The target was a halobacterial output domain-containing protein from the Natrialbaceae, possibly represented here by just one domain. Its binding site combined a partly hydrophobic helical stretch, an exposed strand edge and the neighbouring loops.

Target sequence: MAQTESVSVQVVRKVADCEGVDPAALQPPLQTVIDTDALDSLFRLGDETTHADGVVEFTYKGYPVTVDSTGRVDVAQPRASNDCTSGETTE

Starting binder, an 86-residue minibinder: SEEDVEEAAREILERIKEAAKNVRTATEQIRLFKEFFELIDIIYELAEKLSEEIRRILEEAFELIQELNERFKGSNLRITFSLRAQ

Predicted structure:
């Protein structure tokens, strides 16, 4: 049973959360920016034995995205935006 | 054997070098990066020591990654690659 999402799905979800929108509504689709199939197969979920430190960095909708060789996805805020909040009552 | 590992690694590197000549997009760069991981895995799994030939192969691989990053410096995609010490 898959316990985690693929890398590409995680990217879409995290960016959608930052924008406060439904992931299905994101435009442009992540597929037009990067080859999502290649990205997903490069960083297989649940395989933590990789000994190479590879990092893929790209920008999607102005958000710096970092994917490391363990499959961890980090989405940072652009400099000009507020906190990535979705459903928050603060601010 | 050690020579068999060196030969296999060199063949993979040569294939990557040829493919790199035709890379036109950052998307194709990601596909090659997967090939670099395969090369690293073979060396790490099968080589018992860093021979001179293996070290040269690794250096050539890293130089190629740097060249690709320079080629696509203006794109939305950057791939950074480093080996941990040993």

All structures and effects described here came from computation, and none was measured in an experiment.

Initially, the binder's second helix lay against target Ile34, Asp35, Ala38 and Leu42, while binder residues 76 to 82 paired along the target strand from Asp53 to Thr59. Each candidate introduced binder substitutions into the running best and was compared with it.

Candidate 1, with p.Lys34Glu, p.Phe37Tyr and p.Leu77Phe, came out ahead in the prediction and became the running best. In the second helix, Glu34 rested on target Leu42 and Leu45, where lysine had only grazed the surface. Tyr37 kept target Leu42 and Ala52 and hydrogen-bonded to the Gly54 backbone. In the loop before the binder's strand, Phe77 covered target Val56 as well as Phe58. The three contributions could not be separated.

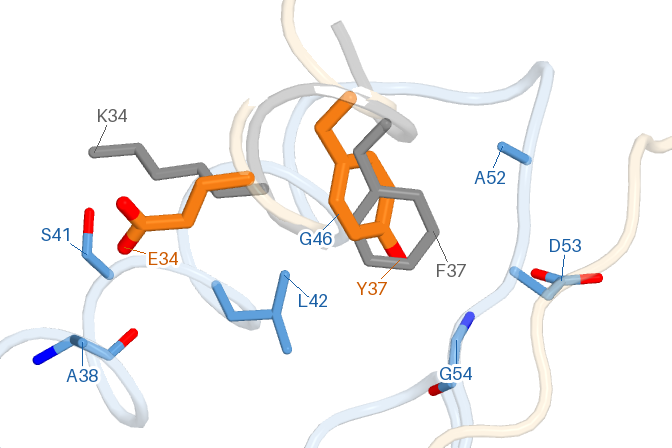
Substitutions p.Phe37Tyr and p.Lys34Glu near target Leu42, Ala52 and Gly54, with old side chains gray, new ones orange and target residues blue. Throughout, dashed lines are the polar contacts of just the one model drawn; a bond that most other predictions lack is treated as absent in the text.

Candidate 2 combined p.Thr27Arg and p.Arg84Ser, a predicted loss, and was dropped. Thr27 had touched target Asp35, and Arg84, just past the binder's strand, had formed a salt bridge with target Asp53. Serine cannot supply that charge, but the new complex was too uncertain to interpret.

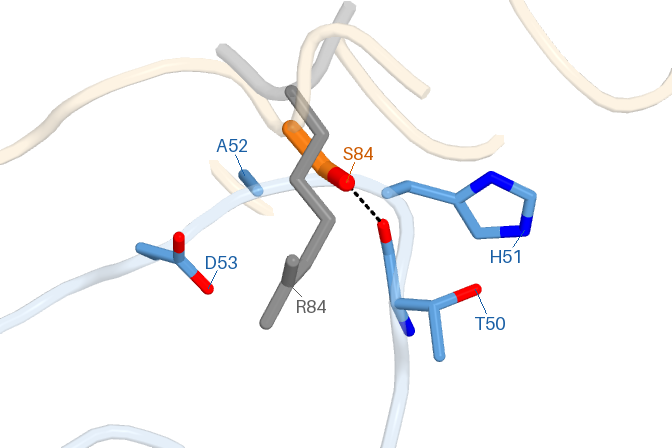
Substitution p.Arg84Ser beside target His51 and Asp53.

Candidate 3, carrying p.Thr27Asn and p.Asp41Glu, was predicted to bind more tightly and was carried forward. Near the start of the second helix, Asn27 still touched target Asp35 and added a hydrogen bond to its backbone. Glu41 had no consistent partner, whereas aspartate had brushed target Thr49. The new bond was a plausible, though unisolated, cause.

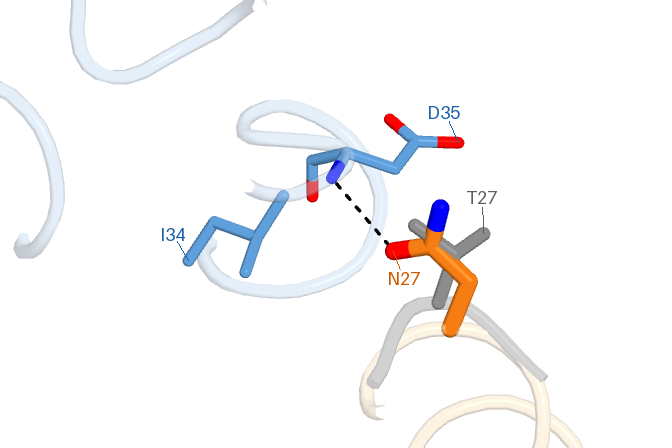
Substitution p.Thr27Asn beside target Ile34 and Asp35.

In candidate 4, p.Phe33Thr and p.Glu34Ala were predicted to be advantageous, and both were kept. Thr33 settled against target Leu42, which phenylalanine had hardly reached, and Ala34 exchanged target Leu45 for Ala38 and Leu42. Binder Phe81 gained target Leu42 and Phe43, and binder Arg31 bridged to Asp35, although some other polar contacts disappeared. Smaller side chains may have let the helices sit closer.

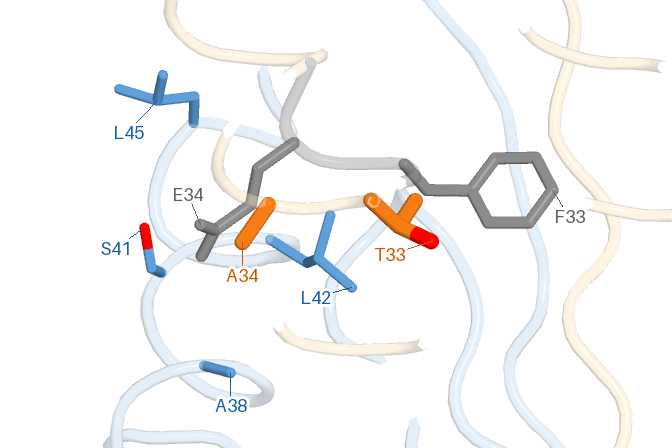
Substitutions p.Glu34Ala and p.Phe33Thr facing target Ala38 and Leu42.

Candidate 5 introduced p.Arg84Phe, was predicted to bind far more weakly, and was discarded. Arginine had hydrogen-bonded to target Thr50, lain against His51 and paired with the charge of Asp53. Of these interactions and its backbone bond to His51, phenylalanine retained only the backbone bond. This polar corner apparently needed a charged hydrogen-bond donor.

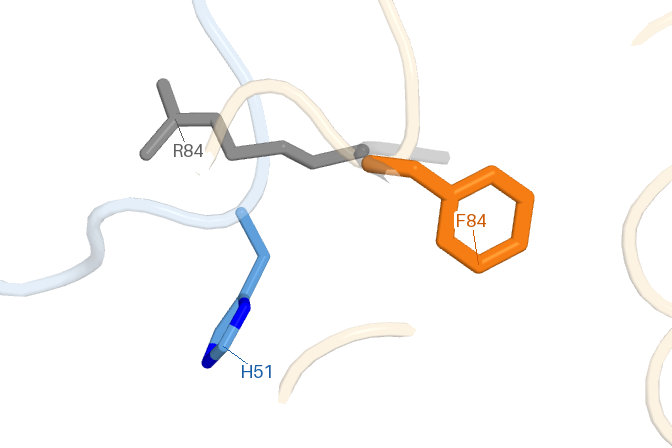
Substitution p.Arg84Phe near target His51, with the old binder laid onto the new pose.

For candidate 6, p.Leu83Ile brought a large predicted loss and was not retained. Both isomers, on the binder's strand, made only marginal contact with target His51 and Ala52, so local contacts did not explain the result. Elsewhere, binder Ala34 lost target Ala38 and binder Phe81 lost Phe43, hinting at a shift in packing.

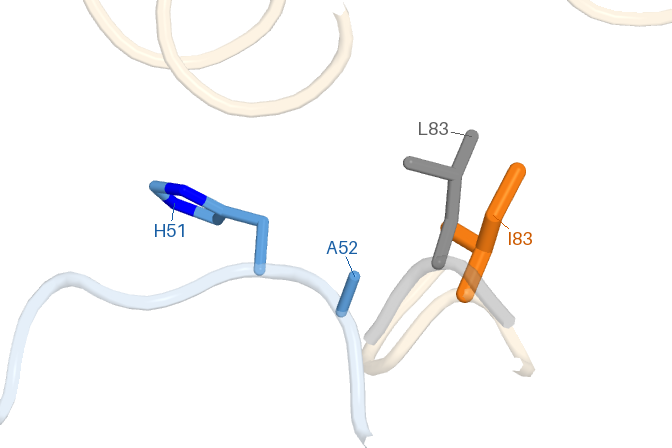
Substitution p.Leu83Ile near target His51 and Ala52.

Candidate 7, with p.Tyr37Asp, p.Phe81Trp and p.Leu83Gln, fell far behind in the prediction and was set aside. Asp37 kept only target Leu42, giving up Leu45 and Ala52. Trp81 preserved phenylalanine's contacts and added target Ala52, while Gln83 remained peripheral. Placing a carboxylate against leucine may have been costly, but no single substitution could be blamed.

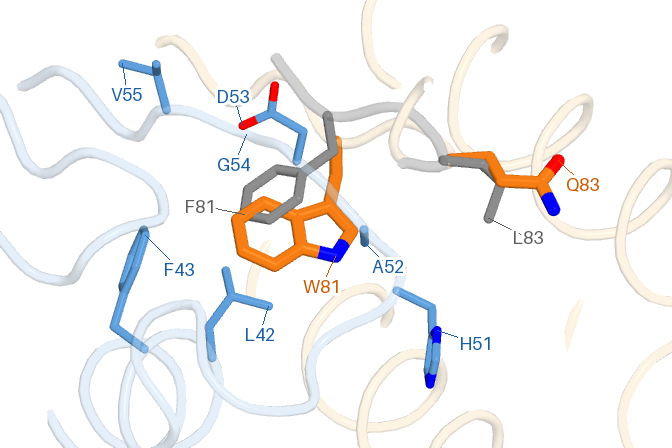
Substitutions p.Phe81Trp and p.Leu83Gln near target Leu42, Phe43, His51 and Ala52.

Candidate 8 paired p.Arg31Lys with p.Phe81Lys, which together were predicted to be severely damaging and were dropped. Arg31 had formed the salt bridge to target Asp35, and Phe81 had rested on target Leu42, Phe43, Asp53 and Gly54. No reliable arrangement emerged, although burying lysine's charge among hydrophobic residues would be expected to be unfavorable.

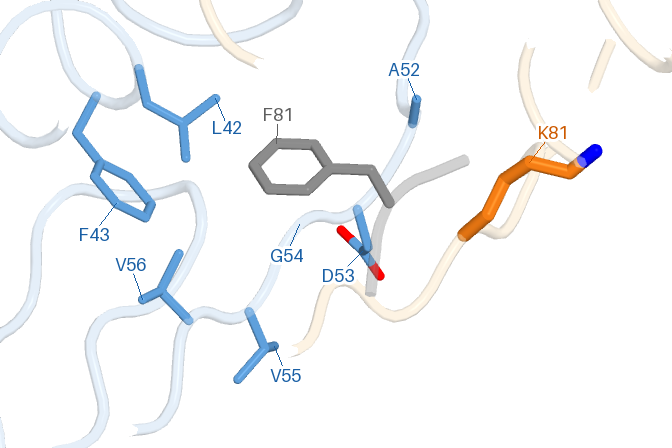
Substitution p.Phe81Lys near target Leu42, Phe43 and Gly54.

Candidate 9 carried p.Lys49Arg and p.Thr80Arg and came out far behind in the prediction, leaving the running best unchanged. Binder loop position 49 had no lasting target contact either way, and Arg80 kept threonine's backbone hydrogen bond to target Val55. The contacts offered no explanation, though threonine generally favors strands more than arginine does.

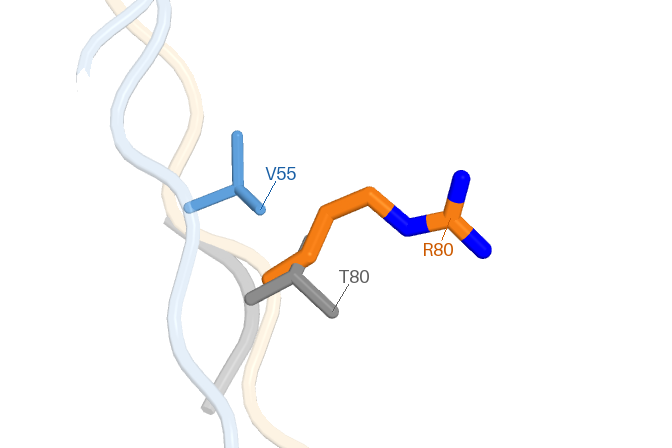
Substitution p.Thr80Arg opposite target Val55.

In candidate 10, p.Phe77Ser was predicted to weaken binding greatly and was not adopted. Phenylalanine had spanned target Val56 and Phe58, whereas serine reached only Phe58. Binder Ile30 also lost target Leu39 and Leu42. A large hydrophobic side chain here probably helped hold both the strand and the adjacent helix in place.

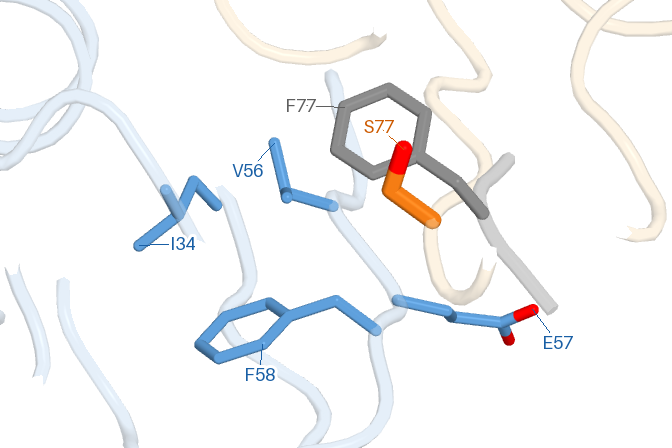
Substitution p.Phe77Ser near target Val56 and Phe58.

Candidate 11 joined p.Arg31Ile with p.Leu83Ile, gave a large predicted loss, and was discarded. Isoleucine could not reproduce Arg31's salt bridge to target Asp35, and the binder could not be placed with confidence. Since p.Leu83Ile had already fared very poorly alone, this result did not establish how much Arg31 mattered.

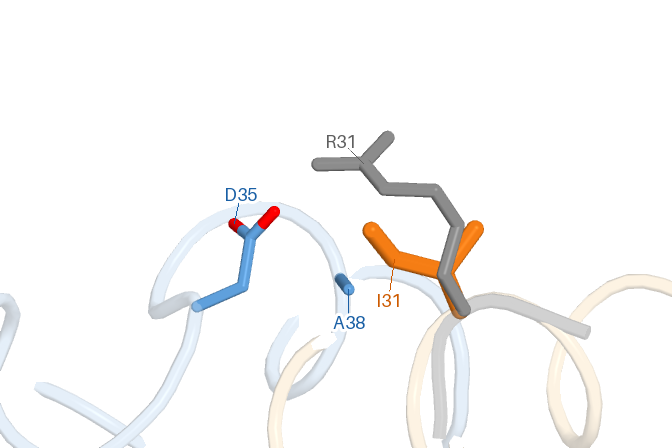
Substitution p.Arg31Ile near target Asp35 and Ala38.

Candidate 12, with p.Tyr37Lys, p.Leu83Ser and p.Arg84Ser, was predicted to be strongly damaging and was dropped. Lys37 hydrogen-bonded to the target Leu42 backbone and reached Thr50, but left Leu45 and Ala52. Ser83 stayed marginal. Ser84 bonded to the target backbone yet lacked the Asp53 salt bridge, a loss shared with candidate 5 and one possible cause.

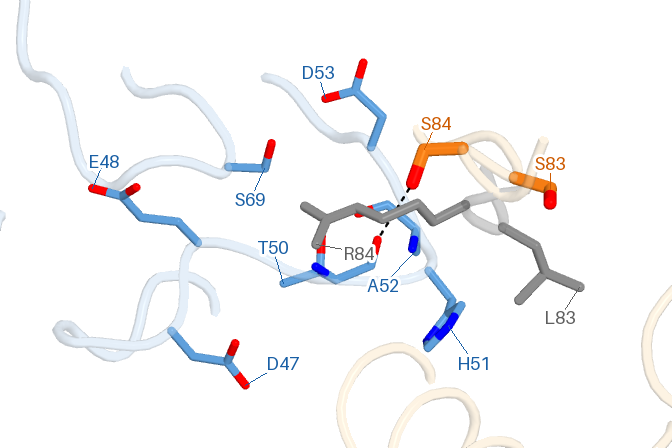
Substitutions p.Arg84Ser and p.Leu83Ser near target Thr50, His51, Ala52 and Asp53.

Candidate 13 introduced p.Tyr37Val, a predicted gain, and became the running best. Valine touched only target Leu42, surrendering Leu45 and Ala52. Nearby, however, binder Glu38 hydrogen-bonded to target Ser41, and binder Glu41 to the side chain and backbone of His51. A compact, uncharged residue seemed to let its neighbours engage, without the charge that aspartate or lysine had brought.

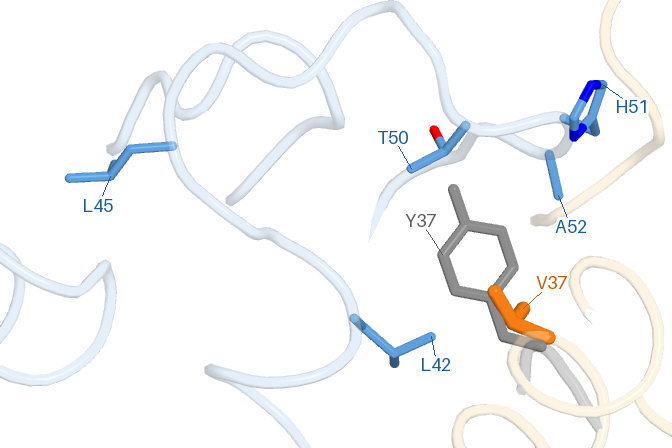
Substitution p.Tyr37Val near target Leu42, Leu45 and Ala52.

Candidate 14, carrying p.Phe81Gly, was predicted to bind much more weakly and was set aside. Glycine kept none of the ring's contacts with target Leu42, Phe43, Asp53 and Gly54, and binder Ala34, Glu38 and Phe62 also lost partners. This lone substitution suggested that Phe81 anchored the interface, though glycine may also have loosened the strand.

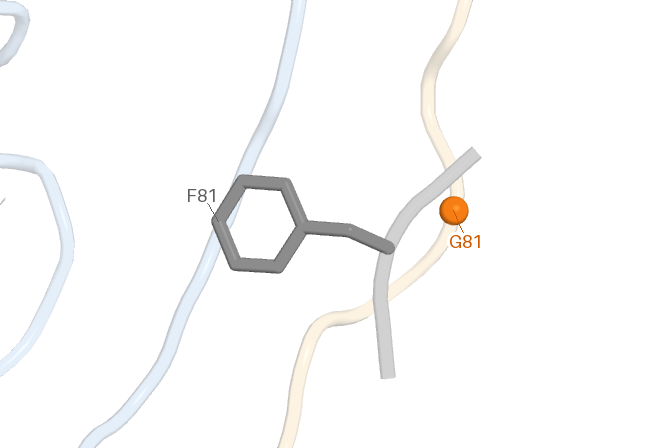
Substitution p.Phe81Gly, with the old binder laid onto the new pose and no target residue close enough to draw.

With p.Lys21Arg, p.Ala26Pro and p.Ile30Leu, candidate 15 came out ahead in the prediction and was carried forward. Position 21 in the first helix and position 26 at the start of the second had no persistent target contacts, before or after. Leu30 retained target Ile34, Ala38 and Leu39 but lost Leu42 and Val56, while binder Arg84 gained a bond to the Thr50 backbone. Proline can stabilize a helix's first turn, but the source of the gain remained unclear.

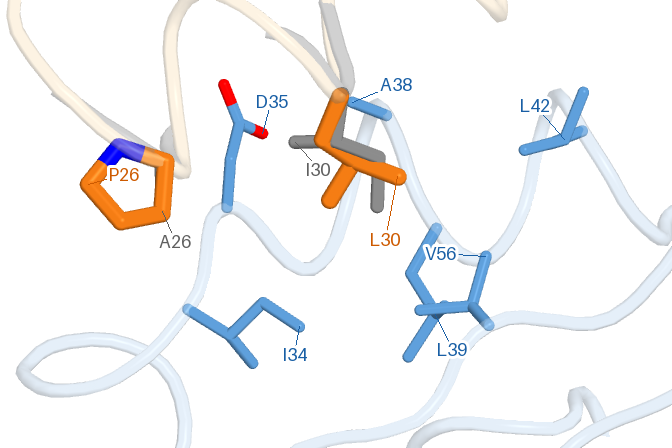
Substitutions p.Ile30Leu and p.Ala26Pro near target Ile34, Ala38 and Leu39.

In candidate 16, p.Ala19Lys and p.Ile54Thr were predicted to be tolerated, with essentially no change, so the running best stood. These positions, in the binder's first and third helices, made no regular contact with the target in either form, which fitted the neutral result.

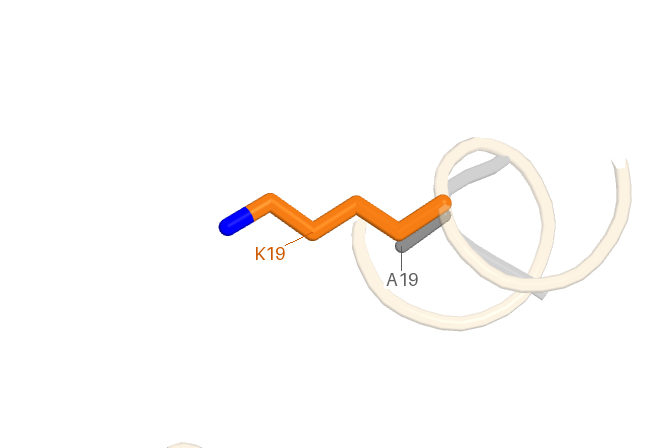
Substitution p.Ala19Lys, with no target residue close enough to draw.

The overall best was candidate 15, which had a confidently modelled interface and came out far ahead of the starting binder in the prediction. It carried p.Lys21Arg, p.Ala26Pro, p.Thr27Asn, p.Ile30Leu, p.Phe33Thr, p.Lys34Ala, p.Phe37Val, p.Asp41Glu and p.Leu77Phe.

Final sequence: SEEDVEEAAREILERIKEAARNVRTPNEQLRLTAEFVELIEIIYELAEKLSEEIRRILEEAFELIQELNERFKGSNFRITFSLRAQ

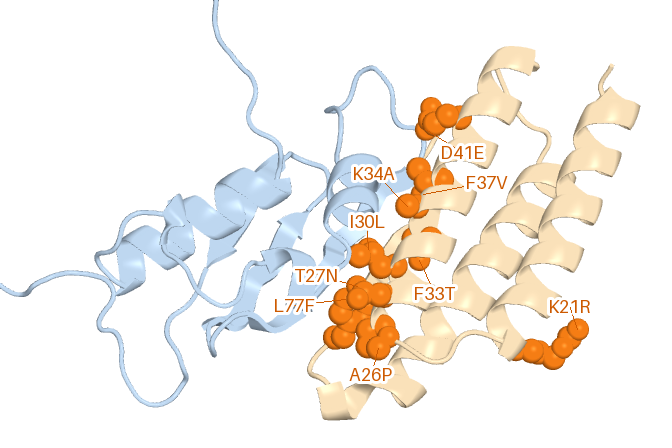
The final complex, with the target pale blue, the binder pale orange and side chains differing from the start as orange spheres.

Overall, the predictions favored a binder that paired its backbone with the target strand through positions 78, 80 and 82, supported by two aromatic residues: Phe81 against target Leu42 and Phe43, and Phe77 over target Val56 and Phe58. On the binder's helix, they favored an aliphatic residue at 30 and compact, uncharged residues at 33, 34 and 37, facing the target patch around Ala38 and Leu42.

Around that core, the strongest case was for binder Arg84, paired with target Asp53. Binder Asn27 and Arg31 at target Asp35, and binder Glu38 and Glu41 at target Ser41 and His51, completed the polar rim, though their individual value was not isolated. The predictions argued against shrinking binder positions 77 or 81, removing the charge at 84, or replacing Leu83 despite its slight contact. Charged residues at 37 or 81 and arginine at 80 were also best avoided, on the weaker evidence of combined substitutions.